Client: How does a binder grip a surface where greasy side chains sit among acidic ones? Covering the first sheds water favorably, but burying the second without partners is costly.

Consultant: That is the problem posed by this site on a PqqD family protein from Microbacterium. Every structure and outcome we discuss is computed, not measured.

Client: The target sequence is: MSSRYAIAPEVAWVDGTDGGRAQSIAYIARLDTAQLFELKDAAWLIWVLLDEGIDTADALRTEVDTLDAVVDFGPDGIEGFLSALEQTGLLVAA

The starting nanobody is: DVQLVESGGGVVQPGGSLRLSCVASGYPFRLLTFGWYRQAPGKEREKVAHIFITGSTNYADSAKGRFTISRDESKNTVYLQMNSLRPEDTAAYYCRALSITRLALYWGQGTLVTVSS

Computed backbone of the complex, before any changes:
Amino acid sequence: MSSRYAIAPEVAWVDGTDGGRAQSIAYIARLDTAQLFELKDAAWLIWVLLDEGIDTADALRTEVDTLDAVVDFGPDGIEGFLSALEQTGLLVAA
Amino acid sequence: DVQLVESGGGVVQPGGSLRLSCVASGYPFRLLTFGWYRQAPGKEREKVAHIFITGSTNYADSAKGRFTISRDESKNTVYLQMNSLRPEDTAAYYCRALSITRLALYWGQGTLVTVSS
Repeated sequence: MSSRYAIAPEVAWVDGTDGGRAQSIAYIARLDTAQLFELKDAAWLIWVLLDEGIDTADALRTEVDTLDAVVDFGPDGIEGFLSALEQTGLLVAA
Repeated sequence: DVQLVESGGGVVQPGGSLRLSCVASGYPFRLLTFGWYRQAPGKEREKVAHIFITGSTNYADSAKGRFTISRDESKNTVYLQMNSLRPEDTAAYYCRALSITRLALYWGQGTLVTVSS
């Protein structure tokens, strides 16, 4: 069973570079709860790719692996990270 | 560092076509993903289309069926073919590149598209 994700409709976010910062960071707000989040580095990368339209753990991993990039998502991997974002309400099942 | 230069914008009548180009330099082209964004006056910048390292693409609903993103590695160029243009497509169009290995985004300066009679 494959899981597809979308950024939740009540979420707003800005890229740090859009605010004139030269950092790989996403500033994210849940507008329904007023909760604020920061995603940096590898987390920022996955967030940007989700926003660009890649929507499964397998597709995200394939995109990164095609470049032979070393990106460490810890022991739970991309799937664990996506699940955590869903649990916080930043992603929804699509 | 990565430099993106857009071209191909202009004034066109409704129903017309334009092809935008984005030439990338300063980093290996094959290591970048690309997208086109647009910003109409008084509106927030919005996604139009993306092309990924794997060659897959994604389009905003407003662009599906009318716009096509493509890339040509031999020319270090990404294209946006825009057909059946409408007045609501009037905007500044920006090329964006993502380097997965550098964890960085890069923007071009934009090219203006005006669709009016």

Numbering runs sequentially along each chain. In the first step, does L105I push predicted affinity up or down? The binder's L105, in CDR3, rests on target W44.

Consultant: Neither direction, it seems. Isoleucine keeps W44 and adds target V48, while binder K47 gains a salt bridge to target D51. These bring no clear benefit, so the start remains the running best.

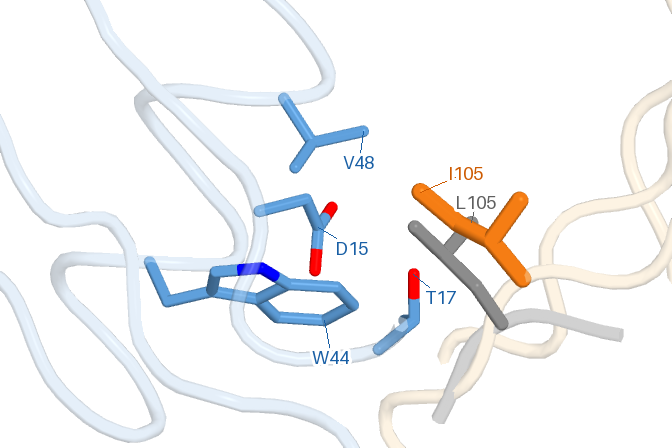
L105I near target W44 and V48, with the old side chain gray, the new one orange and target residues blue. The close-ups each come from a single predicted structure, whose polar contacts are dashed; the text counts only contacts that most of the models share.

Client: Binder I100, in CDR3, lies against target L45 and L67. I100L would impair predicted recognition. True?

Consultant: True, and no reliable pose emerges. The two residues are equally large, so isoleucine's branching probably suits this helical surface better.

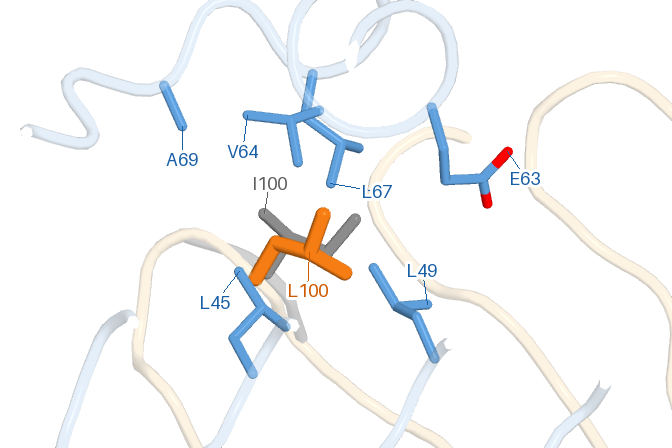
I100L near target L45 and L67.

Client: Binder L98, also in CDR3, contacts target W44, L45 and L49. Is L98I a predicted upgrade?

Consultant: No, a large downgrade, with no trustworthy placement. Branching next to the backbone may crowd the loop or shorten the side chain's reach.

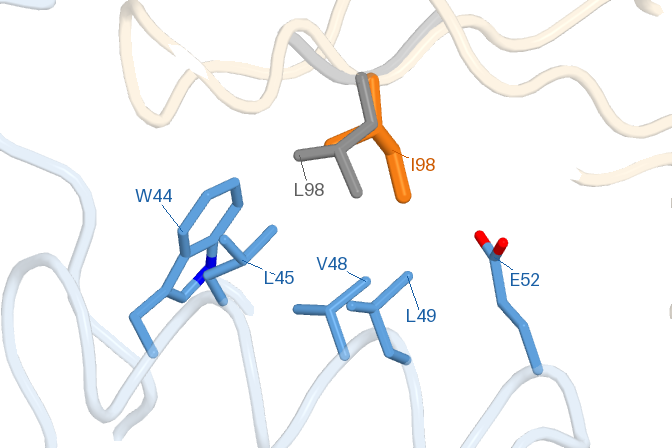
L98I near target W44, L45 and L49.

Client: In CDR2, binder F52 covers target E52, G53, I54 and E63. Would F52L be predicted to bind weaker or stronger?

Consultant: Much weaker, most likely. The pose becomes uncertain; leucine presumably cannot replace the flat ring across this patch.

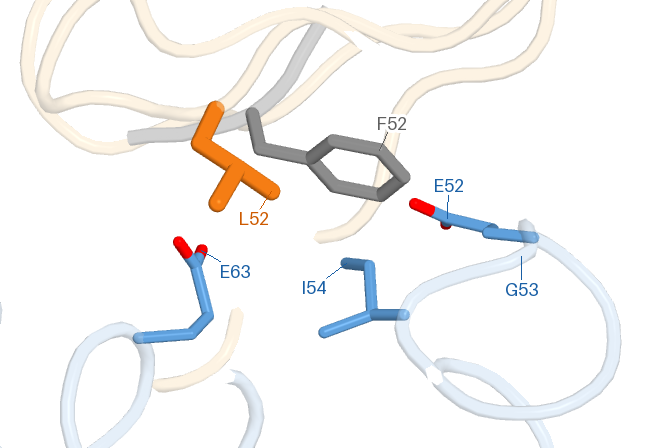
F52L near target E52, G53, I54 and E63.

Client: Binder I53 packs against target E63, T66 and L67, with a backbone hydrogen bond to E63. Is I53T a stronger binder in the predictions?

Consultant: No, weaker. Threonine adds a hydrogen bond to E63 but leaves T66, and binder T54 loses its backbone bond to E63. The new polar contact apparently cannot repay those losses.

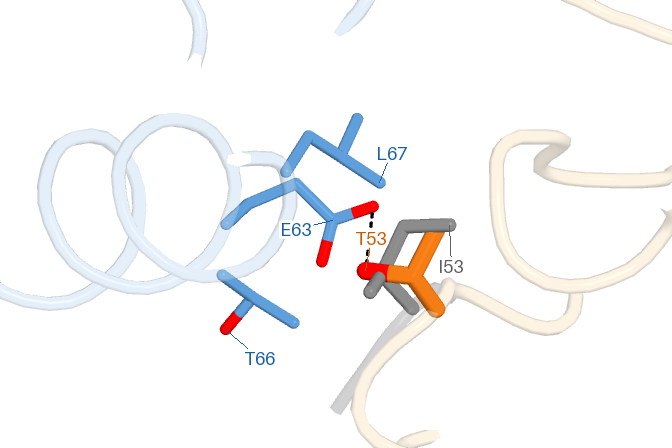
I53T near target E63, T66 and L67.

Client: Binder T101, in CDR3, only grazes target A69. Does T101V move expected affinity up or down?

Consultant: Neither, it seems. Valine makes no lasting contact, so this position probably contributes little.

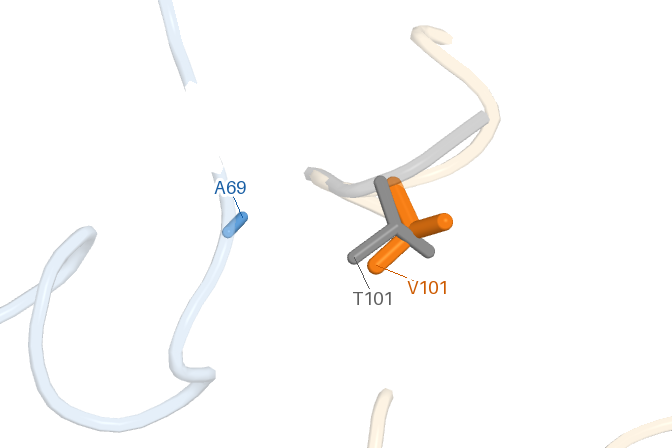
T101V near target A69.

Client: Binder R96, in CDR3, lies against target E52 and forms a salt bridge with it. R96T would impair modelled recognition. True?

Consultant: True, severely, and no dependable pose remains. Threonine is short and neutral, so it probably leaves that carboxylate without an important partner.

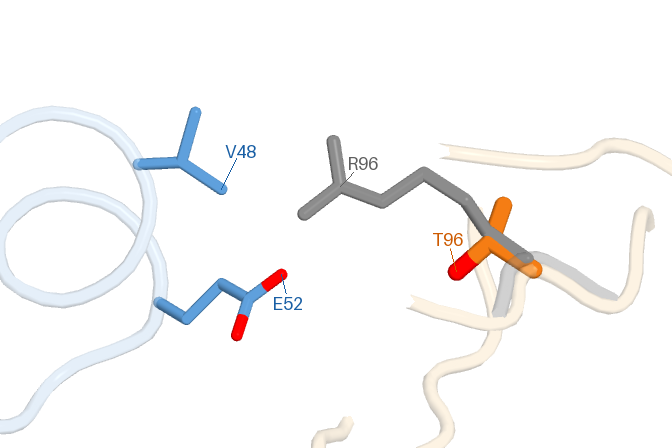
R96T laid onto the earlier design's pose, near target V48 and E52.

Client: Back to binder L98, on target W44, L45 and L49. Is L98N an upgrade in the predictions?

Consultant: No, a steep downgrade, without a convincing pose. Asparagine likely sacrifices greasy contact while being too short to find polar partners.

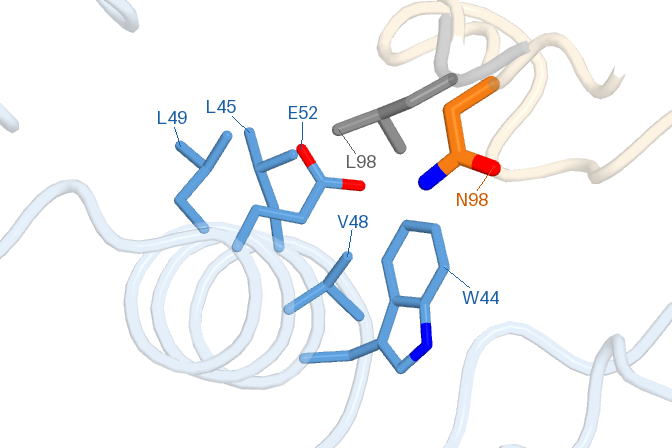
L98N near target W44, L45 and L49.

Client: In CDR1, binder L31 just brushes target L67. Would L31M be expected to bind weaker or stronger?

Consultant: Probably neither; roughly equal. Flexible methionine settles against L67, but that contact seems to be worth little.

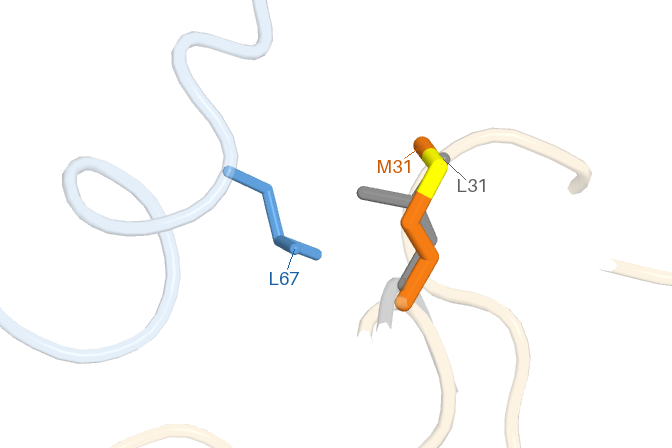
L31M near target L67.

Client: This step revisits binder R96, the partner of target E52. Is R96L a stronger predicted binder?

Consultant: No, far weaker, and its placement is unresolved. With both threonine and leucine faring badly, I infer that E52 needs a long, positive partner.

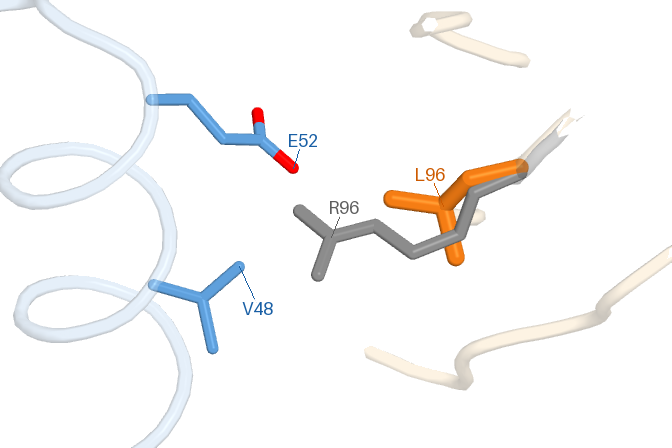
R96L laid onto the earlier design's pose, near target V48 and E52.

Client: Binder L103, in CDR3, touches target D41, W44 and L45. Does L103P send predicted affinity up or down?

Consultant: Sharply down, with no reliable pose. Proline shortens the side chain and constrains the backbone, either of which could disturb the fit.

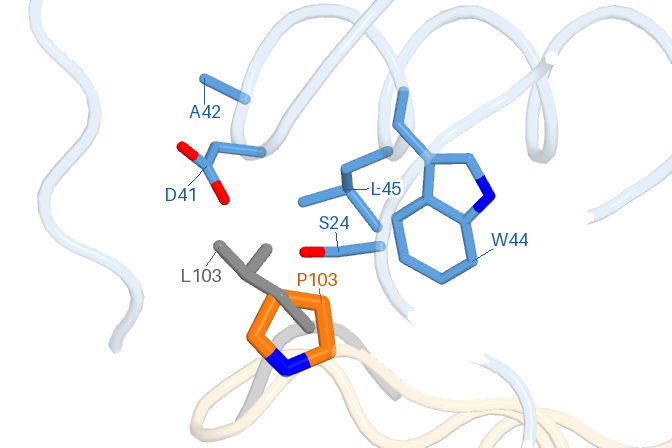
L103P near target D41, W44 and L45.

Client: Binder L31 again, at the edge of target L67. L31W would impair predicted recognition. True?

Consultant: True. Tryptophan does lie against L67, so the contacts don't explain the drop. Since methionine is tolerated, the rigid bulk may be responsible.

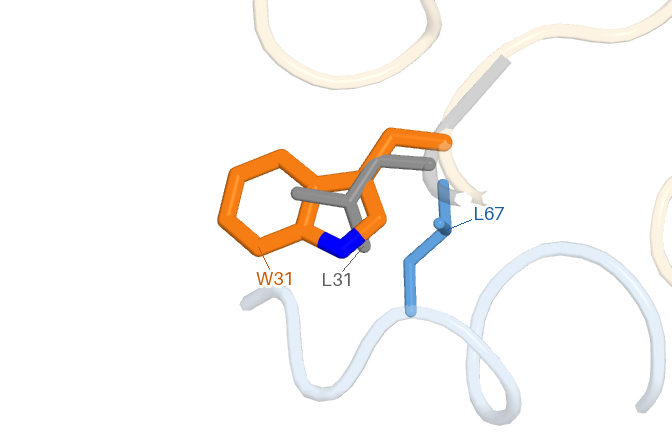
L31W near target L67.

Client: And L103I, where the binder's leucine meets target D41, W44 and L45: a predicted upgrade?

Consultant: No, a major downgrade, leaving the pose in doubt. Greasiness alone seems insufficient; leucine's shape probably matters.

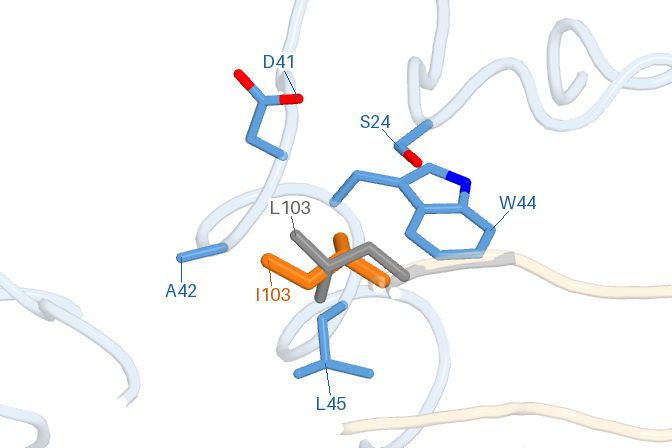
L103I near target D41, W44 and L45.

Client: Binder T33, in CDR1, skims target E52 and E63. Would T33V bind weaker or stronger in the model?

Consultant: Roughly equally. Valine skims the same residues, and binder K47 gains packing and a salt bridge with target D51. The hydroxyl appears dispensable, but the start is still the running best.

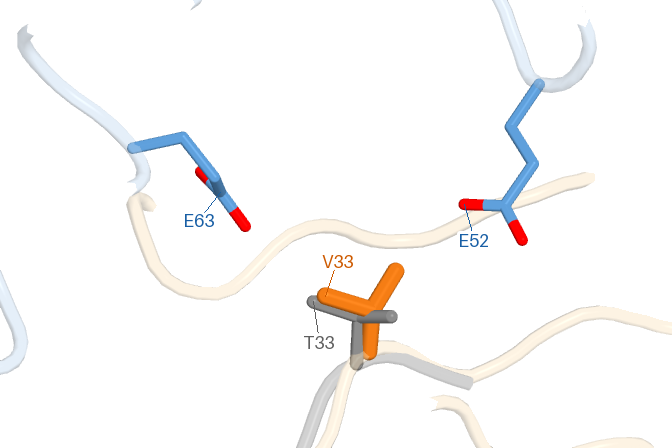
T33V near target E52 and E63.

Client: Now L98R, replacing the binder leucine on target W44, L45 and L49. Is it a stronger predicted binder?

Consultant: Yes, far stronger, and it becomes the running best. Arginine forms salt bridges with target D15 and E52, hydrogen-bonds to T17 and lies along V48. The pose shifts: binder F52 gains target L49, and binder T54 trades its backbone bond to E63 for another hydrogen bond and packing there. Binder I53 and R96 stop packing against target E63 and E52, respectively. Arginine probably succeeds because it spans a greasy surface and delivers charge to acids beyond, which isoleucine and asparagine cannot.

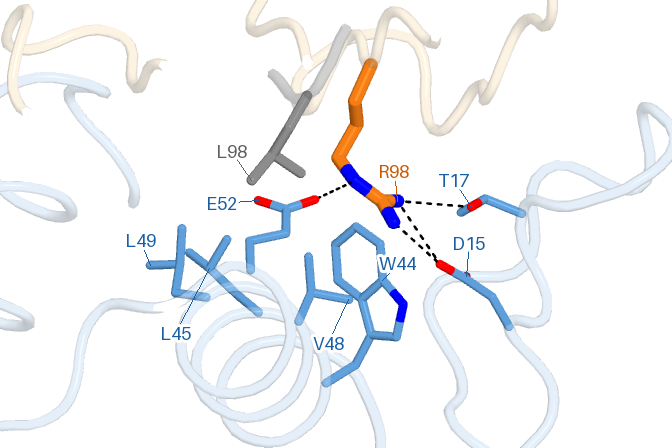
L98R near target D15, T17, V48 and E52.

Client: With R98 in place, binder N58 in CDR2 touches target G53 and hydrogen-bonds to its backbone. Does N58T push expected affinity up or down?

Consultant: Up, so it is carried forward. Threonine stays against G53 but bonds to the backbone of target E52, and binder S56 gains a hydrogen bond to target E63. Binder F52 leaves G53, while binder I53 loses target L67 and its backbone bond to E63. The shorter side chain may seat CDR2 more comfortably.

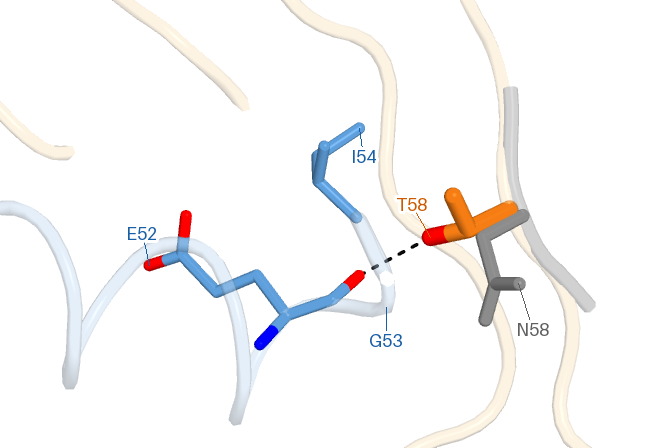
N58T near target E52, G53 and I54.

Client: Binder F52 now contacts target L49, E52, I54 and E63. F52W would impair predicted recognition. True?

Consultant: True, greatly. Tryptophan keeps the others but loses I54. Given that leucine also fares badly, albeit before the shift, the space seems sized for phenylalanine.

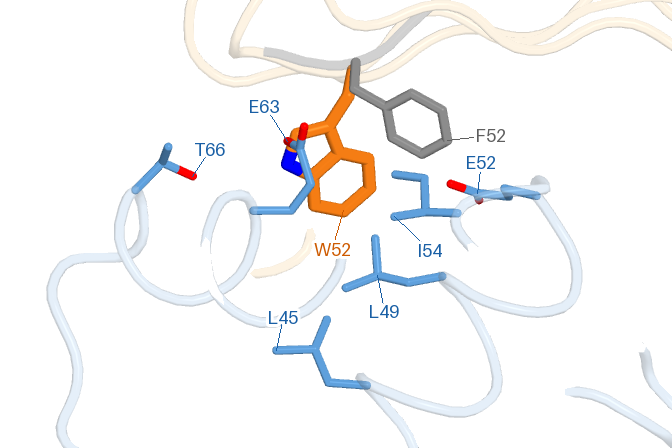
F52W near target L49, E52, I54 and E63.

Client: In the running best, binder T33 has no persistent target contact. Is T33I a predicted upgrade?

Consultant: Yes, and it is kept. Isoleucine only brushes target L49 and E52, which hardly explains the gain. It may fill a gap or support neighboring binder side chains. Valine was tried in the earlier pose, so the two aren't directly comparable.

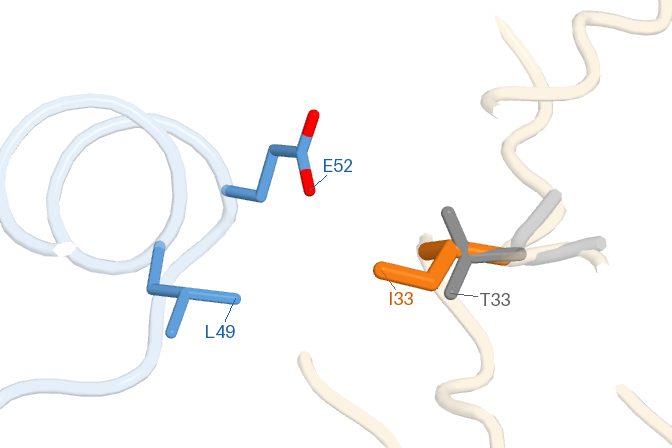
T33I near target L49 and E52.

Client: Binder R102, in CDR3, makes glancing contact with target A22. Would R102K be predicted to bind weaker or stronger?

Consultant: Probably neither. Lysine preserves both the charge and the faint contact, which likely explains it. R102 stays.

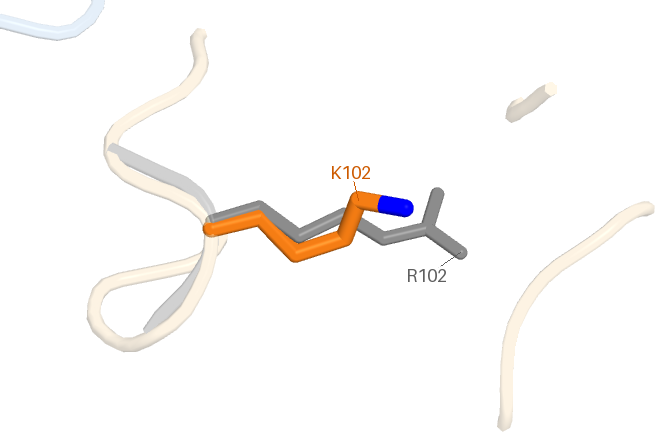
R102K, with no target residue close enough to be drawn.

Client: Which design comes out best overall?

Consultant: The one combining L98R, N58T and T33I, predicted to bind far better than the start, with a confidently modelled interface: DVQLVESGGGVVQPGGSLRLSCVASGYPFRLLIFGWYRQAPGKEREKVAHIFITGSTTYADSAKGRFTISRDESKNTVYLQMNSLRPEDTAAYYCRARSITRLALYWGQGTLVTVSS

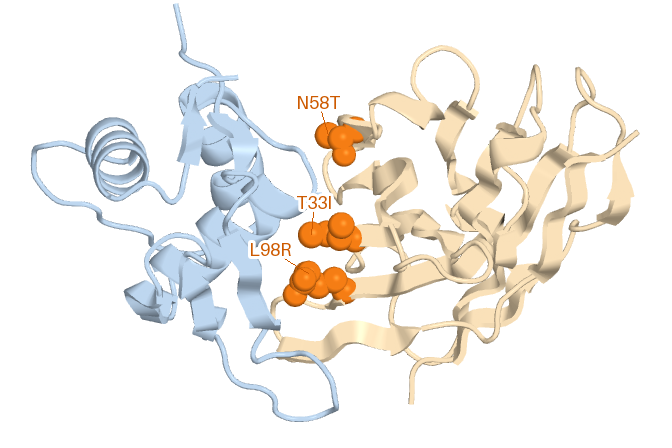
The whole final complex, with the target pale blue, the binder pale orange and side chains that differ from the start as orange spheres.

Client: So what does this target want from a binder?

Consultant: The predictions favor long, positive side chains at its acids: binder R96 on target E52, and R98 linking D15 and E52. Framework K47 also pairs with target D51, though gaining that bridge brings no clear improvement in earlier variants.

Around those charges, they favor carefully shaped hydrophobic residues: binder F52 over target L49 and I54, I53 against T66, I100 on W44, L45 and L67, L103 beside W44, and isoleucine at binder position 33. Small hydroxyl side chains suit the CDR2 edge, with binder T54 and S56 bonding to target E63, and T58 to the backbone of E52.

Binder positions 101, 102 and 105 tolerate the conservative substitutions tried. The predictions disfavor neutralizing R96, isoleucine or asparagine at 98, resizing F52, threonine at 53, tryptophan at 31 and proline at 103. Above all, avoid treating leucine and isoleucine as interchangeable at 98, 100 or 103.